The nanobody in this study covered a face of β-strands, dotted with aromatic side chains and bordered by loops, on the MATH domain of the Dictyostelium discoideum TNF receptor-associated factor family protein DDB_G0290971. All structures and binding outcomes here were computed, and none came from an assay.

Target sequence: KNSIIFATFSTHKLKRVNEGISTVPLDVGNNKFKLTLYPNGYDESNKGNISAYLYRVSINEPAVKVSFTFVFNNQDSRKNRTYRIQEYTFNGGATSGWGYPKTLKTVDVDSANGWLTDEDKLVIGLRI

Starting nanobody: EVQLVESGGGLVQPGGSLRLSCAASGRTSRLDVVGWFRQAPGKGRELVASINVNFGWTYYPDSVEGRFTISRDNAKRMVYLQMNSLRAEDTAVYYCAAIRRHSRSNTYEYWGQGTQVTVSS

Residues are numbered sequentially along each chain, without an antibody numbering scheme. Every edit was made to the binder, and "the parent" means the best design at that point.

## Trial 1: positions 30 and 32

The edits p.Arg30Ile and p.Asp32Glu in CDR1 brought a predicted gain of affinity. Position 30 made no lasting target contact with either side chain. Asp32 had rested on target Ser96, and Glu32, one carbon longer, also reached target Tyr55. That reach plausibly helped, although the edits were not tested apart. Both were carried forward.

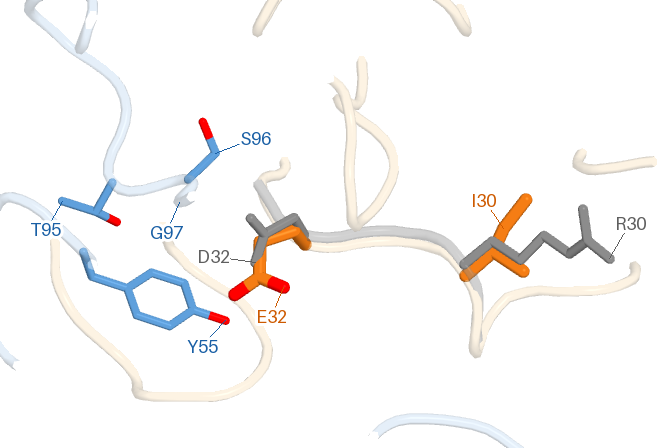
The p.Asp32Glu and p.Arg30Ile edits with target Tyr55, Thr95, Ser96 and Gly97; old side chains are gray, new ones orange and target residues blue. In every panel, a dashed line is a polar contact in that particular model; the description keeps to bonds found in a majority of the models.

## Trial 2: position 52

The p.Asn52Thr variant was predicted to bind far worse. In CDR2, Asn52 had hydrogen-bonded to the backbone of target Thr95, whereas the variant could not be placed reliably. Threonine is polar too, but shorter and branched, so it probably could not reproduce that bond. The parent stayed.

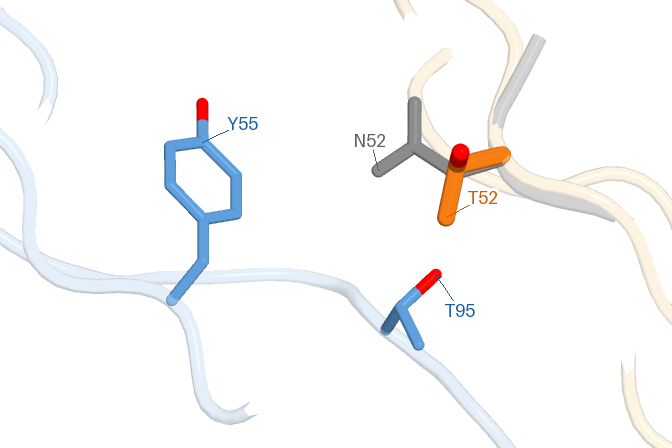
The p.Asn52Thr variant laid onto the parent's pose, near target Tyr55 and Thr95.

## Trial 3: positions 55 and 106

Together, p.Phe55Glu and p.Asn106Ser were judged strongly destabilizing for the modelled complex. Phe55 in CDR2 had lain against target Thr36 and Tyr55, while Asn106 in CDR3 had hydrogen-bonded to target Asn91 and Ser96. No dependable pose emerged. Either replacing a ring with a charge or shortening the polar side chain could have been responsible, and neither edit was kept.

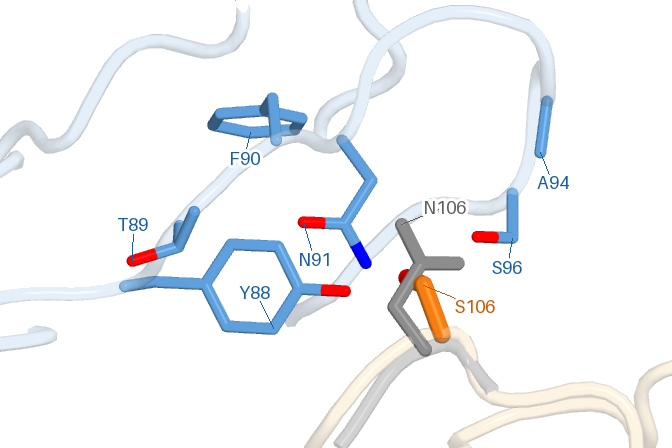
The p.Asn106Ser edit laid onto the parent's pose, near target Tyr88, Asn91 and Ser96.

## Trial 4: positions 101 and 108

With p.Arg101Lys and p.Tyr108Val in CDR3, predicted binding was greatly weakened relative to the parent. Arg101 had hydrogen-bonded to target Asn18 and the Tyr42 backbone, and Tyr108 had grazed target Gly93 and Ala94. The variant's placement was uncertain. Lysine keeps the charge but lacks arginine's spread of hydrogen-bond donors, though losing the tyrosine might have mattered as much. Both were discarded.

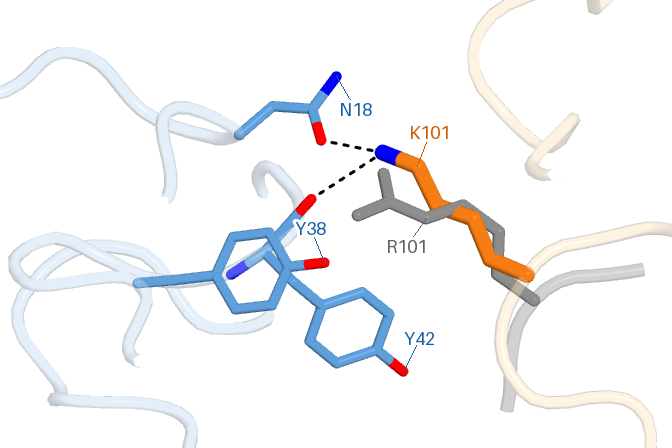
The p.Arg101Lys edit with target Asn18, Tyr38 and Tyr42.

## Trial 5: positions 103 and 104

Given p.Ser103Leu and p.Arg104Val, affinity was expected to fall sharply. In CDR3, Ser103 had sat lightly against target Tyr88 and Trp98, while Arg104 had packed on both rings and bonded to the target Gln86 backbone. The variant had no trustworthy pose. Hydrophobic replacements might seem suited to an aromatic patch, but these perhaps had the wrong shapes. The parent was retained.

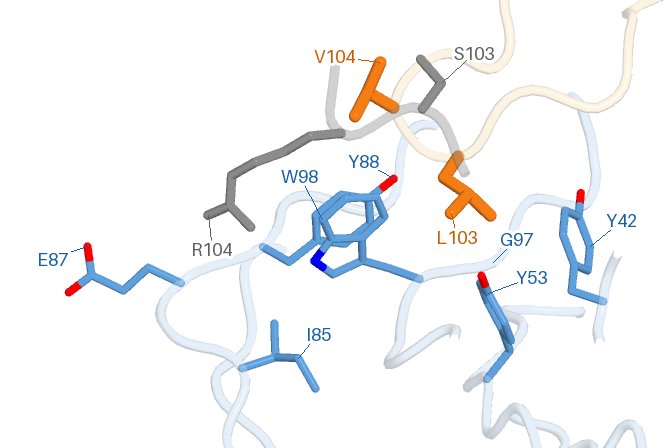
The p.Ser103Leu and p.Arg104Val edits with target residues including Tyr88 and Trp98.

## Trial 6: position 103

On its own, p.Ser103Phe produced a large predicted loss of affinity. Where serine had brushed target Tyr88 and Trp98, phenylalanine only brushed target Trp98 and Pro101. Binder His102 lost its hydrogen bond to target Tyr53 and its packing on target Pro101, and binder Asn106 lost its backbone bond to target Asn91. The bulky ring apparently disturbed CDR3, so serine stayed.

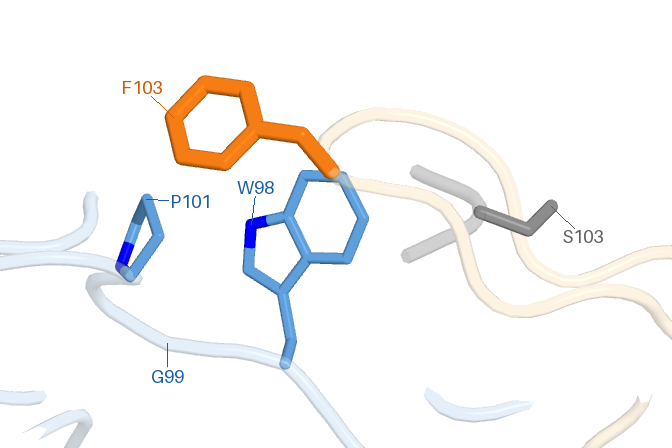
The p.Ser103Phe edit, with the old binder laid onto the new pose, near target Trp98, Gly99 and Pro101.

## Trial 7: positions 104 and 105

The variant carrying p.Arg104Val and p.Ser105Gly was predicted to bind worse. Val104 still touched target Trp98 but lost arginine's contacts with target Tyr88 and Gln86. Ser105 had skimmed target Asn91, whereas Gly105 made a backbone hydrogen bond to target Tyr88. Binder Phe55 and Asn106 also exchanged some contacts. Valine's short reach was a plausible cause, as was glycine's flexibility, and the pair was dropped.

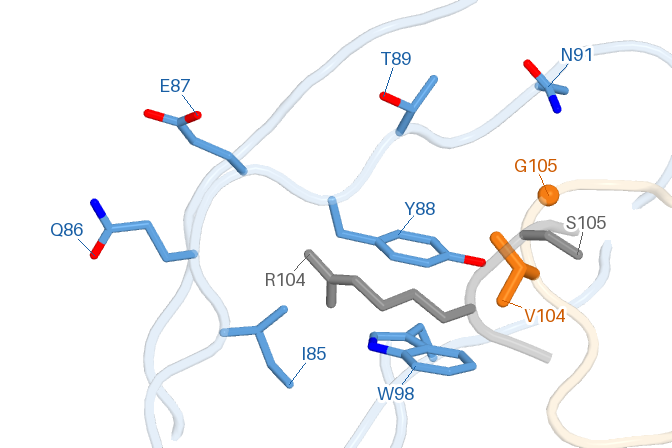
The p.Arg104Val and p.Ser105Gly edits with target Gln86, Tyr88, Asn91 and Trp98.

## Trial 8: positions 101 and 108

The prediction for p.Arg101Trp with p.Tyr108Thr was severe destabilization of binding. No reliable pose was found. Tryptophan was unlikely to replace arginine's bonds to target Asn18 and Tyr42, but the ring beside target Gly93 and Ala94 had gone too, so the cause remained ambiguous. The parent stood.

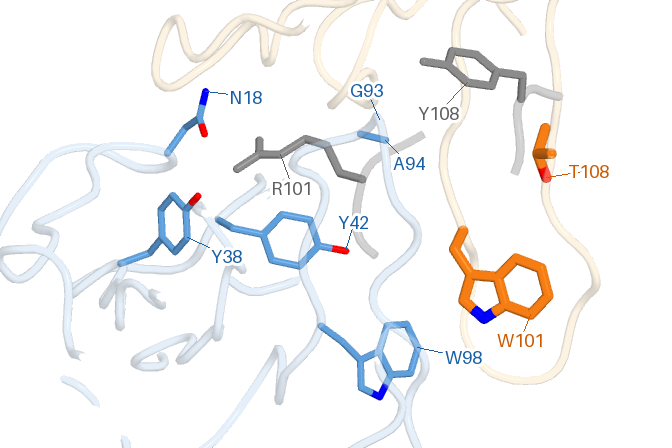
The p.Arg101Trp and p.Tyr108Thr edits laid onto the parent's pose, near target Asn18, Tyr42, Gly93 and Ala94.

## Trial 9: positions 33 and 55

Combining p.Val33Phe and p.Phe55Arg left computed binding much weaker than the parent's. Val33 in CDR1 had packed on target Thr95 and Ser96, and Phe55 on target Thr36 and Tyr55. The variant's position was unresolved. Crowding at 33 or a charge in place of the ring at 55 could explain this, and both edits were set aside.

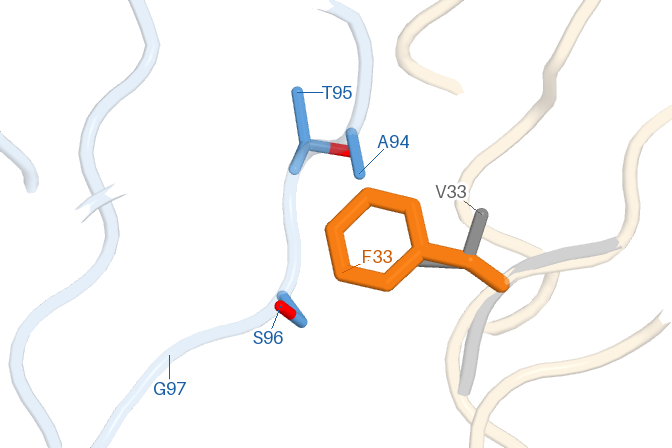
The p.Val33Phe edit laid onto the parent's pose, near target Ala94, Thr95, Ser96 and Gly97.

## Trial 10: position 108

After p.Tyr108Lys, affinity was expected to drop steeply. The variant had no dependable pose, although Tyr108 had made only glancing contact with target Gly93 and Ala94. So light a contact did not explain the result; perhaps the ring supported CDR3's shape. Tyrosine stayed, and its removal might have accounted for trials 4 and 8 regardless of position 101.

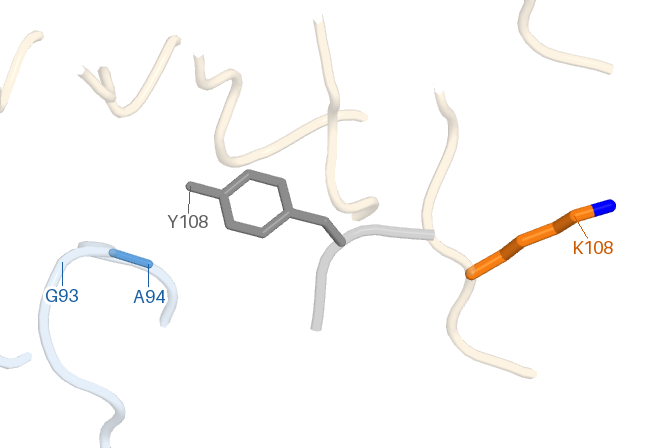
The p.Tyr108Lys variant laid onto the parent's pose, near target Gly93 and Ala94.

## Trial 11: positions 55 and 106

The edits p.Phe55Ile and p.Asn106His gave a large predicted loss of affinity, with no credible placement on the target. Isoleucine lacked a flat face for target Tyr55, and histidine may have fitted poorly where asparagine had bonded to target Asn91 and Ser96. Their effects could not be separated, and neither was adopted.

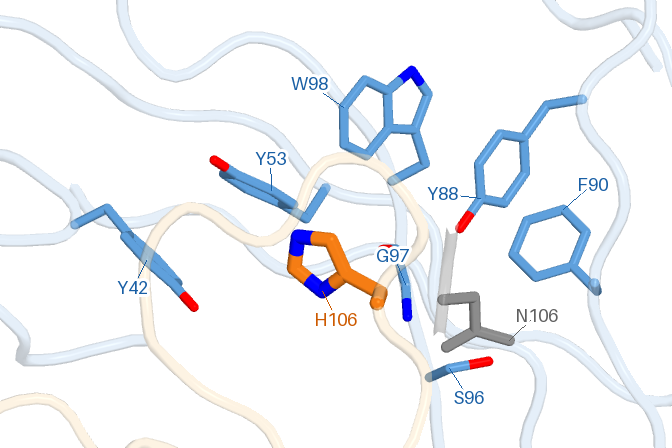
The p.Asn106His edit with target residues including Tyr88, Phe90, Ser96 and Trp98.

## Trial 12: positions 33 and 59

The variant with p.Val33Ser and p.Tyr59Phe was predicted to bind better. Valine had only packed against target Thr95 and Ser96, whereas Ser33 hydrogen-bonded to both the backbone and side chain of Thr95. In CDR2, Phe59 kept tyrosine's contacts with target Ile59, Asn60 and Gly93, suggesting the hydroxyl was dispensable. The new bonds offered a likely explanation, though neither edit was isolated. This became the parent.

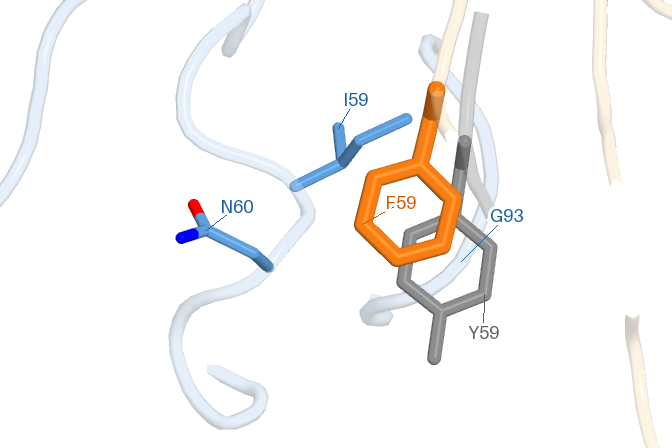
The p.Tyr59Phe edit with target Ile59, Asn60 and Gly93.

## Trial 13: positions 59 and 106

Introducing p.Phe59Arg and p.Asn106Arg was computed to be highly destabilizing for binding. Phe59 had covered target Ile59, and Asn106 had by now been hydrogen-bonding to target Tyr88, Thr89 and Asn91. No convincing pose remained. A long, charged side chain may have suited neither the nonpolar contact nor the compact polar network. Both edits were rejected.

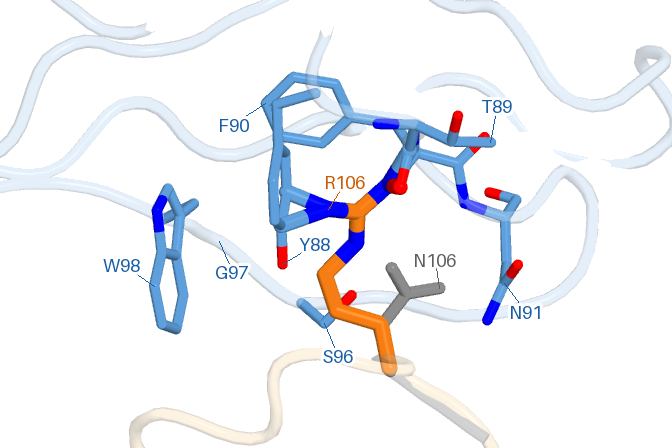
The p.Asn106Arg edit with target residues including Tyr88, Thr89, Asn91 and Ser96.

## Trial 14: position 31

With p.Leu31Ile in CDR1, predicted binding was essentially unchanged. Neither isomer held a contact with the target, consistent with a neutral swap. Binder Arg104 regained its bond to the target Gln86 backbone without evident benefit, and leucine was kept.

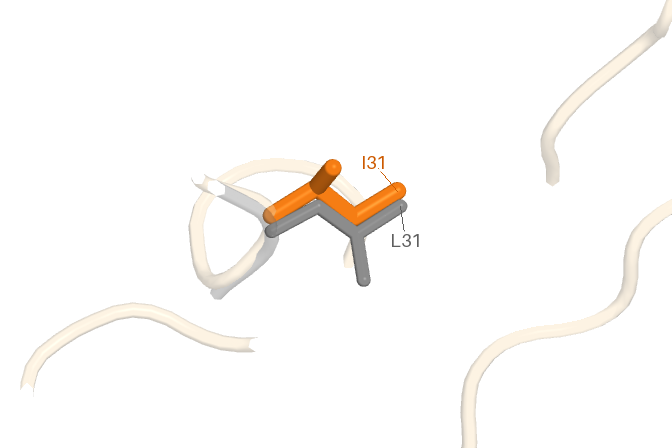
The p.Leu31Ile edit, with no target residue near enough to be drawn.

## Trial 15: position 99

Following p.Ile99Val in CDR3, affinity was expected to increase. Both side chains only grazed target Ala94, so direct contact did not explain the gain. Elsewhere, binder Phe55 picked up target Gly20, binder Phe59 traded target Asn60 for Val57 and Thr95, and binder Asn106 lost its backbone bond to target Asn91. The smaller residue may have let the loops settle differently. The edit was carried forward.

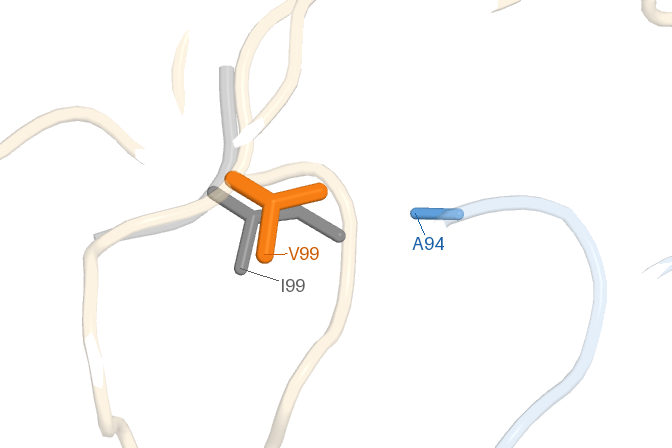
The p.Ile99Val edit with target Ala94.

## Trial 16: positions 104 and 109

The pair p.Arg104Pro and p.Glu109Asp led to a predicted loss of affinity. Pro104 kept contact with target Trp98 but not Tyr88, and position 109 stayed clear of the target. Binder His102 shifted from target Tyr38, Tyr55 and Gly97 toward Trp98 and Pro101. Like valine earlier, proline was probably too short to span both rings, though it was not tested alone. The parent was kept.

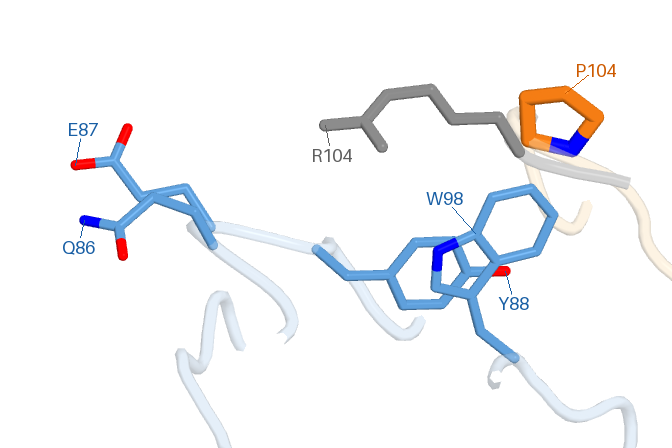
The p.Arg104Pro edit with target Gln86, Glu87, Tyr88 and Trp98.

## What the target wants

The best design came from trial 15 and carried p.Arg30Ile, p.Asp32Glu, p.Val33Ser, p.Tyr59Phe and p.Ile99Val. It was predicted to bind far better than the starting nanobody, with a confidently modelled interface.

Final nanobody: EVQLVESGGGLVQPGGSLRLSCAASGRTSILESVGWFRQAPGKGRELVASINVNFGWTFYPDSVEGRFTISRDNAKRMVYLQMNSLRAEDTAVYYCAAVRRHSRSNTYEYWGQGTQVTVSS

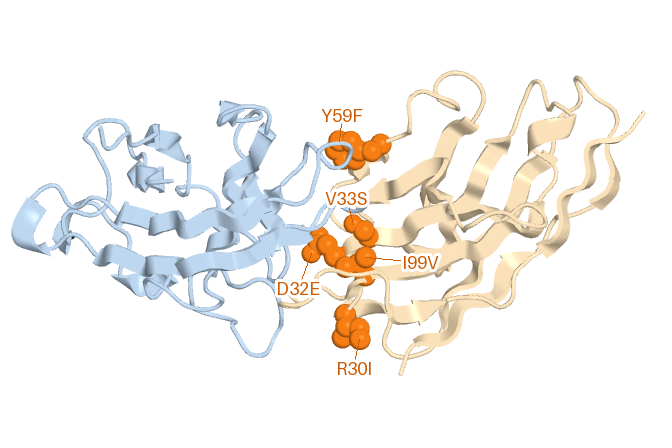
The whole final complex, with the target pale blue, the binder pale orange and side chains that differ from the start as orange spheres.

The predictions favored aromatic CDR2 side chains at binder positions 55, 57 and 59, covering target Thr36, Tyr38, Tyr55, Val57 and Ile59. They also favored polar partners: binder Ser33 and Asn52 for target Thr95, and binder Glu32 for target Tyr55.

In CDR3, the favored design used Arg101 to bond with target Asn18, Tyr38 and Tyr42, His102 to sit among the target's tyrosines, and a long Arg104 to span target Tyr88 and Trp98. Asn106 bonded to target Tyr88, Thr89 and Asn91, Tyr108 lay on target Gly93 and Ala94, and valine did better than isoleucine at 99.

The clearest things to avoid, judging from single edits, were threonine at 52, a bulky ring at 103 and lysine at 108. Replacements at 55, 101, 104 and 106 always fared worse in the predictions, but always alongside another edit, so those warnings were less certain.